# Nanobody substitutions at the interface with a CopG family regulator

Target, a CopG family transcriptional regulator from Neisseriales: MKPAFQHLATATLFALSTAAWAGPQATLYKSPGCGCCGEHARYLEQQGWQIRQIESNDMSAIKTRYGTAAAPSCHTLVVGKYAIEGHVPVAAIDKLLKQQPKNVKAISAPGMPANSPGMGPYTPGTIDVVAVDAAGKVKPWGKF

Starting nanobody: EVQLVESGGGLVQAGGSLRLSCVASGIGDLSSYMAWYRQPPGNERDWVATIFGSDTYYADSVKGRFTVSRDNAKNTLYLQMNSLEPEDTATYYCWDLLKMIWGQGTLVTVSS

The site centres on the target's Ala69–Cys74 loop and extends to helical Ser60 and Lys63, a loop containing Pro110, and the strands bearing Val130 and Gly136–Val138. Nanobody CDR2 lies against the first loop and the helix, while CDR3 reaches Ala71, Pro110, Val130 and Val138. In the framework, Trp47 rests on target Ala69, Ala70 and Gly136, Tyr37 hydrogen-bonds to the Gly136 backbone, and Glu44 and Asp46 form salt bridges with Lys137.

All structures and binding effects are model predictions, and experiments might show otherwise. Numbering is sequential along each chain. Substitutions are in the nanobody, and each variant is built on and compared with the current lead, initially the starting design.

## CDR2 and CDR3 at the target's loops

The first variant combines F52L, L98T and M100F, replacing residues that touch target Pro72 and Ser73, Pro110, and Val130, respectively. Predicted affinity falls sharply. The complex has no reliable pose, and the loss cannot be assigned to any one substitution.

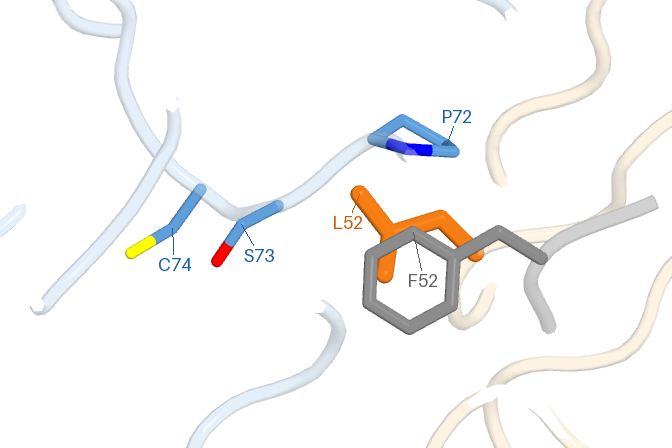
F52L beside target Pro72, Ser73 and Cys74, with the old side chain gray, the new one orange and target residues blue. Dashes in these pictures mark polar contacts in a single prediction; the text follows the consensus of the predictions, so the two can differ.

G53L adds a side chain at a CDR2 position with no persistent target contact. The modelled interface improves, making this the current lead. Leu53 only grazes target Met112, but neighbouring Phe52 now also packs against that methionine. The leucine may help by settling the loop against this nonpolar surface.

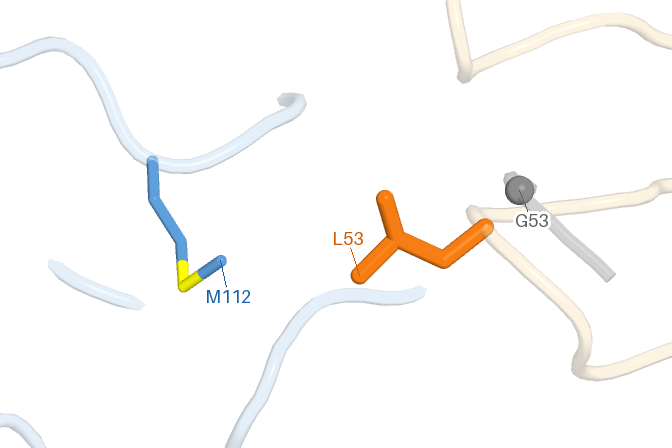
G53L near target Met112.

M100L replaces a CDR3 methionine that now only brushes target Val130. Predicted affinity drops steeply. Leu100 meets target Pro110 and Asp128, Phe52 reaches Cys74, and Asp46 regains a salt bridge to Lys137. Meanwhile, CDR1 Tyr33 loses its packing on target Ala71 and its hydrogen bonds to the Ala71 and Pro72 backbone. The interface appears to shift, though this mix of gains and losses does not explain the result.

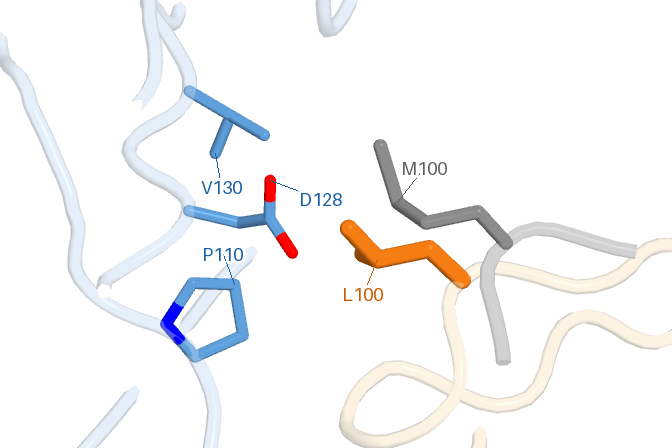
M100L with target Pro110, Asp128 and Val130.

L53F puts an aromatic ring where leucine lightly touches target Met112. The modelled interface deteriorates markedly. Phe53 packs more fully on Met112, Tyr37 gains target Val138 and Phe52 gains Cys74, while Tyr33 loses the same contacts as with M100L. The ring may be too bulky to fit without disturbing its neighbours.

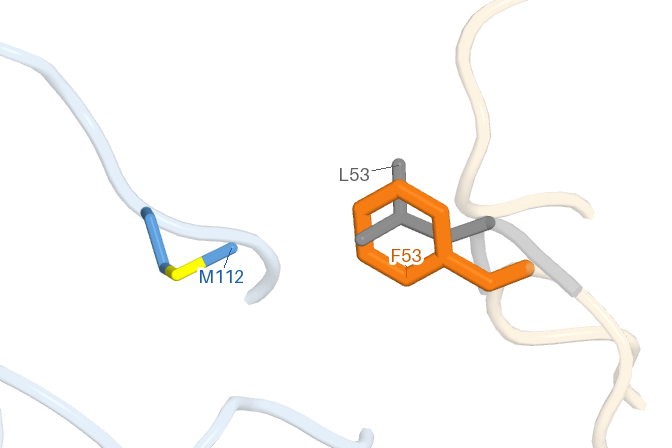
L53F beside target Met112.

## The Ala70–Pro72 segment and its surroundings

T50W enlarges a CDR2 threonine that hydrogen-bonds to the target Ala70 backbone and packs against Ala70 and Pro72. A large fall in predicted affinity follows, with no dependable pose. Tryptophan removes the hydroxyl and probably crowds the loop.

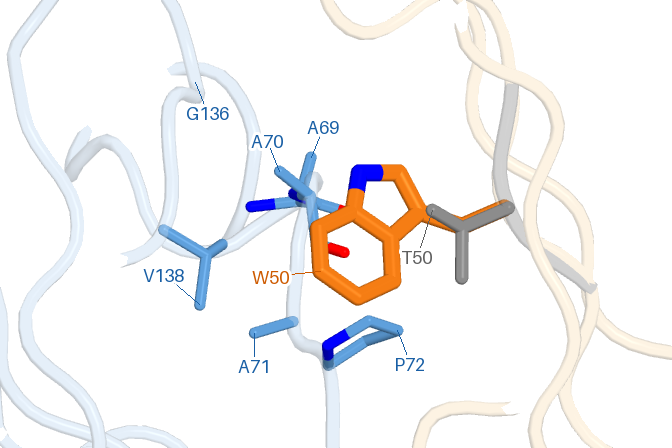
T50W overlaid on the lead's pose, with target Ala69–Pro72, Gly136 and Val138.

Y33R, F52V and L97T are introduced together. Tyr33 hydrogen-bonds to the target Ala71 and Pro72 backbone and also touches Pro110 and Gly111; Phe52 covers Pro72, Ser73, Gly111 and Met112; Leu97 contacts Ala71 and Pro110. The modelled interface deteriorates severely, and the binding geometry becomes uncertain. Removing aromatic surface while adding charge and polarity plausibly suits this largely nonpolar patch poorly.

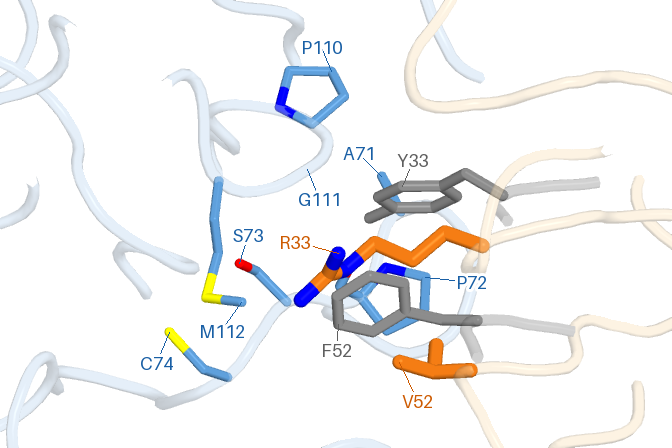
Y33R and F52V with target Ala71–Cys74 and Pro110–Met112.

T50A trims the threonine that sits against target Ala70 and Pro72. Predicted affinity falls substantially, leaving no well-defined pose. Since both a larger and a smaller residue fare poorly, threonine's hydrogen bond and close fit probably matter.

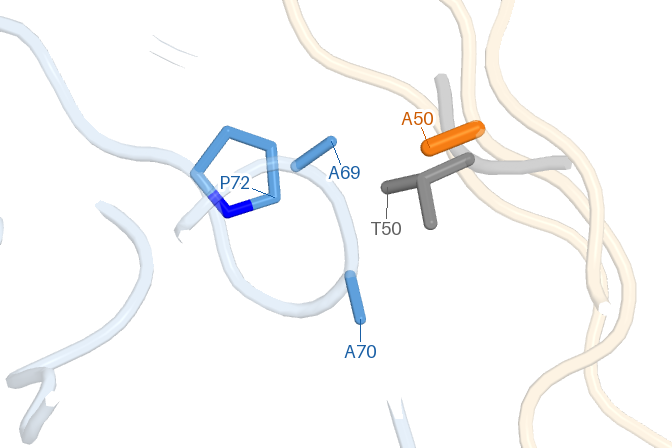
T50A beside target Ala69, Ala70 and Pro72.

## CDR3 at the strands, and CDR1 at the loops

S54G and M100L alter a CDR2 serine without steady target contact and the methionine skimming target Val130. The modelled interface is much poorer, and the nanobody cannot be placed reliably. Glycine evidently does not offset the loss seen with M100L alone.

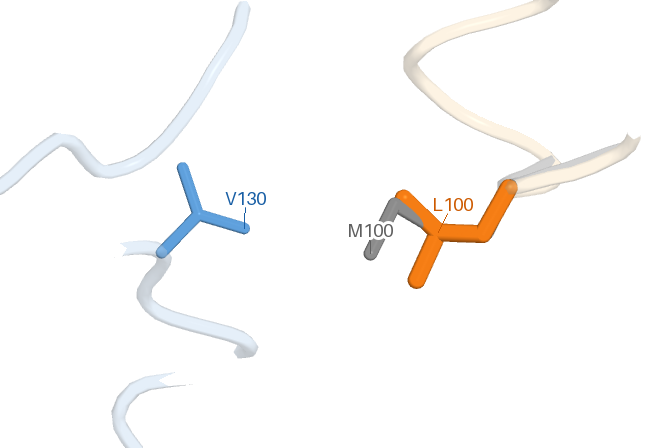
M100L near target Val130.

Another variant combines S31T, W95Y and M100L. Ser31 in CDR1 has no stable target contact, Trp95 in CDR3 rests on target Val138, and Met100 grazes Val130. Predicted affinity rises, and all three substitutions enter the current lead. Thr31 stays clear of the target, Tyr95 retains Val138, and Leu100 packs against Asp128 and Val130. Tyr33 gains target Met112, Leu98 gains Pro113, and the Asp46 salt bridge to Lys137 returns.

Tyr33 again gives up its backbone hydrogen bonds and Ala71 packing, so that loss alone cannot account for the earlier declines. The smaller ring at position 95 may let Leu100 sit better, but neither W95Y nor S31T is tested alone.

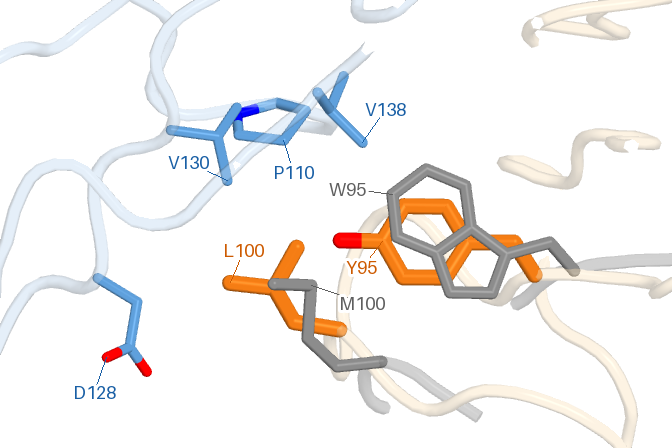
M100L and W95Y with target Pro110, Asp128, Val130 and Val138.

Y33R, now by itself, replaces a tyrosine lying against target Gly111 and Met112. Predicted affinity falls by a wide margin. Arg33 keeps only the Gly111 contact, and its charge is probably unwelcome on a patch with no acidic partner.

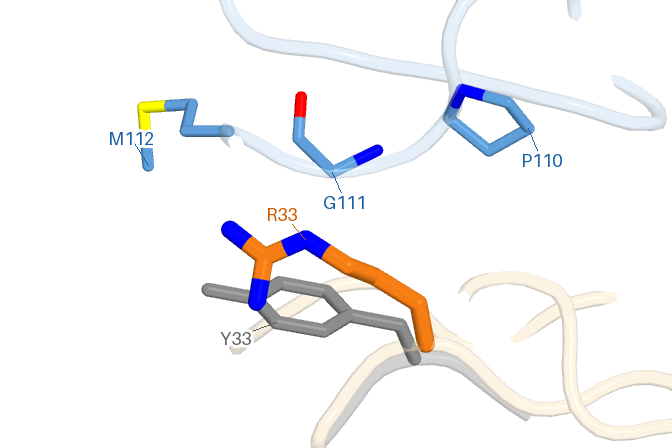
Y33R with target Pro110, Gly111 and Met112.

D55N, Y95M and L97S change, respectively, a CDR2 residue lacking steady contact, the ring on target Val138, and the leucine on Ala71 and Pro110. The modelled interface deteriorates greatly, with no credible pose. Reduced hydrophobic packing by CDR3 is a likely cause, although the individual effects are unresolved.

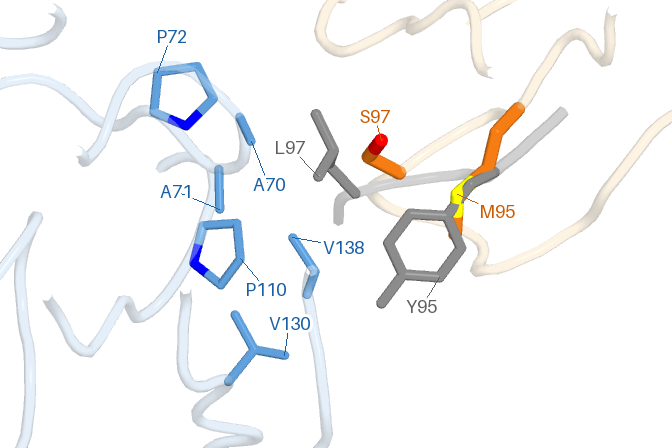
L97S and Y95M with target Ala70–Pro72, Pro110, Val130 and Val138.

## The surface around Pro72

Y33E and F52M replace the rings that contact target Gly111 and Met112, and Pro72, Ser73 and Gly111, respectively. Predicted affinity is far lower, and the pose is unresolved. Burying a carboxylate may be costly here, as may losing the flat face of Phe52.

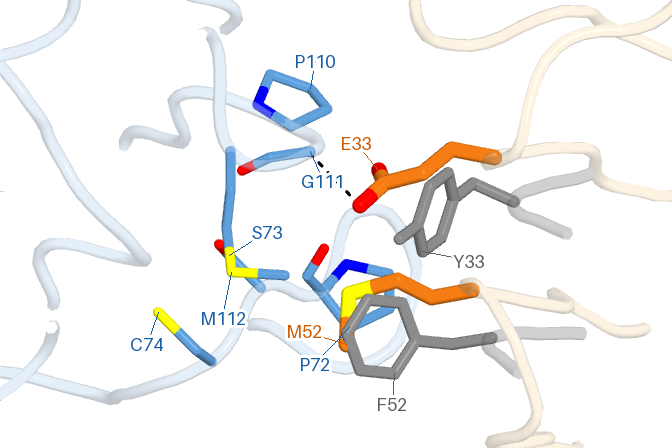
F52M and Y33E with target Pro72–Cys74 and Pro110–Met112.

F52L and L97V shrink the side chains on target Pro72, Ser73 and Gly111, and on Ala71 and Pro110. The modelled interface deteriorates sharply, with no consistent placement. Both replacements are hydrophobic, which suggests that size and shape matter at one or both positions.

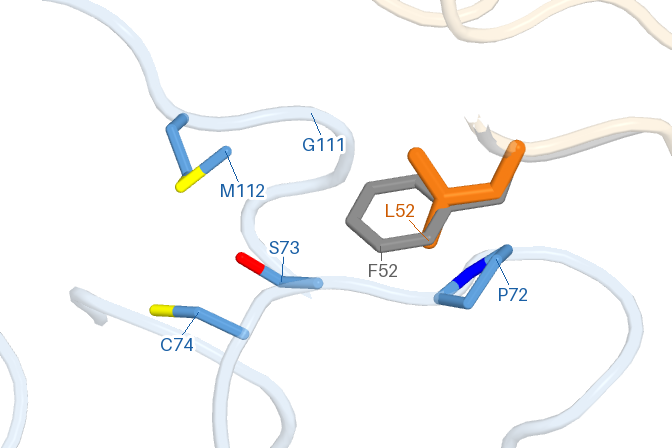
F52L overlaid on the lead's pose, with target Pro72–Cys74, Gly111 and Met112.

T50L substitutes a nonpolar side chain for the threonine that bonds to target Ala70 and touches Pro72. Once more predicted affinity falls steeply, and no reliable pose emerges. All three replacements tried here lack the hydroxyl, consistent with a need for its hydrogen bond.

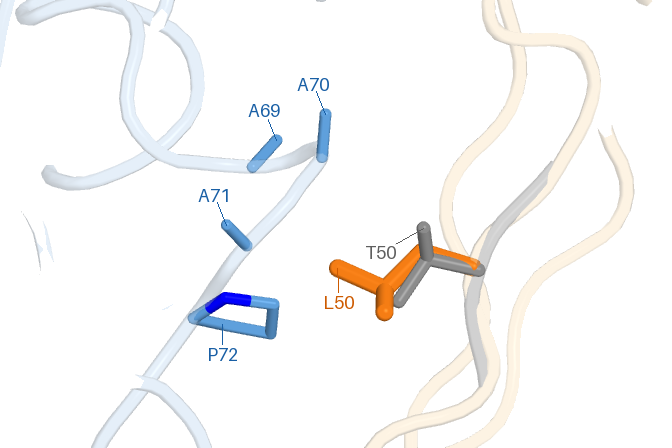
T50L overlaid on the lead's pose, with target Ala69–Pro72.

F52W enlarges the ring over target Pro72, Ser73 and Gly111. Predicted affinity is essentially unchanged, so the current lead keeps Phe52. Trp52 retains Pro72 and Ser73 and trades Gly111 for Cys74 and Met112. Tyr33 recovers its backbone hydrogen bonds and Ala71 packing but releases Met112, and the Asp46–Lys137 and Leu98–Pro113 contacts disappear. Gains and losses seem to cancel.

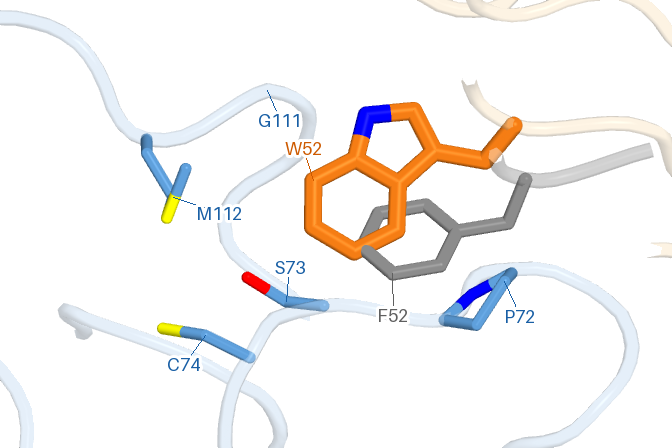
F52W with target Pro72–Cys74, Gly111 and Met112.

L30G and Y33L change a CDR1 leucine without persistent target contact and the tyrosine on target Gly111 and Met112. The modelled interface improves, and the current lead takes both. Gly30 makes no steady contact, Leu33 packs against target Pro72 and Pro110, and Leu98 loses Pro113. A branched aliphatic side chain plausibly fits well between the prolines, though Gly30 could contribute through loop conformation.

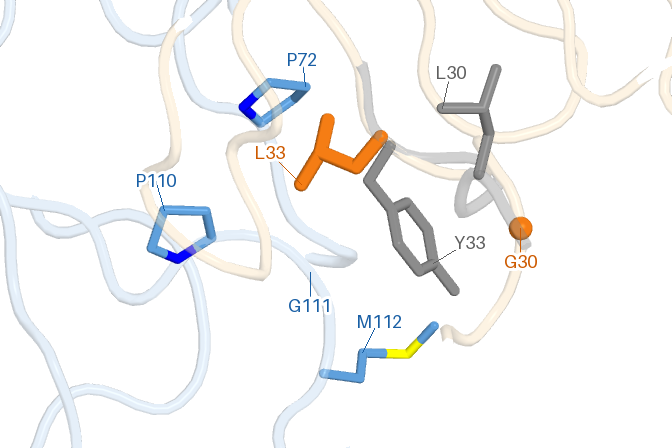
Y33L and L30G with target Pro72 and Pro110–Met112.

L33M exchanges the leucine on target Pro72 and Pro110 for an unbranched residue of similar size. Predicted affinity falls heavily. Met33 touches the same prolines, so the contacts do not explain the loss; greater flexibility is one possibility.

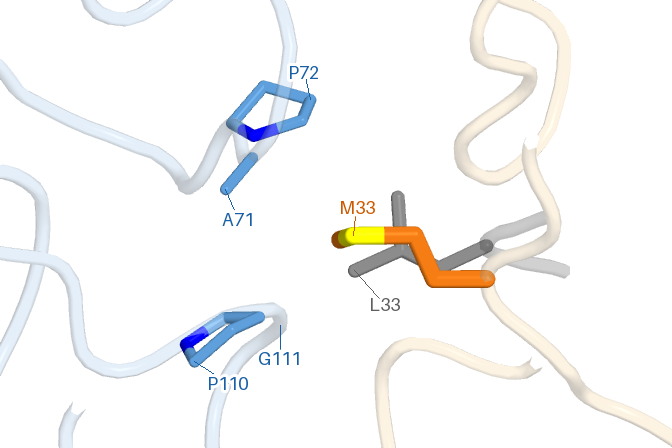
L33M with target Ala71, Pro72, Pro110 and Gly111.

## The resulting interface

The best design carries L30G, S31T, Y33L, G53L, W95Y and M100L. Its interface is confidently modelled, and its predicted affinity is far above that of the start.

Final nanobody: EVQLVESGGGLVQAGGSLRLSCVASGIGDGTSLMAWYRQPPGNERDWVATIFLSDTYYADSVKGRFTVSRDNAKNTLYLQMNSLEPEDTATYYCYDLLKLIWGQGTLVTVSS

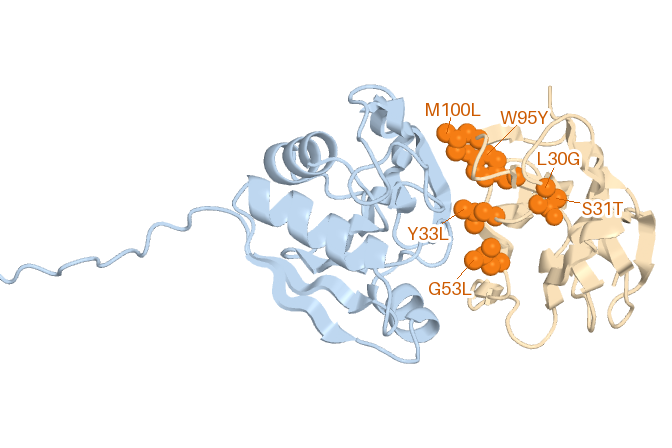
The final complex, with the target pale blue, the nanobody pale orange and side chains differing from the start as orange spheres.

The predictions favor closely fitted, mostly nonpolar side chains around the target's Ala70–Pro72 and Pro110 loops. On the nanobody, this means threonine at position 50 for the backbone hydrogen bond, an aromatic residue at 52, and leucine at 33, 53 and 97, although positions 52 and 97 are made smaller only alongside other changes. On the strands, Tyr95 and Leu100 cover target Val138 and Val130, with Leu100 favored only in the company of Tyr95 and Thr31. Nanobody Tyr37, Asp46, Trp47 and Tyr57 complete the interface but are never varied.

The predictions disfavor replacing Thr50, charge or methionine at 33, phenylalanine at 53, and combinations that strip nonpolar bulk from 52 or 97. Additional contacts alone do not ensure higher predicted affinity.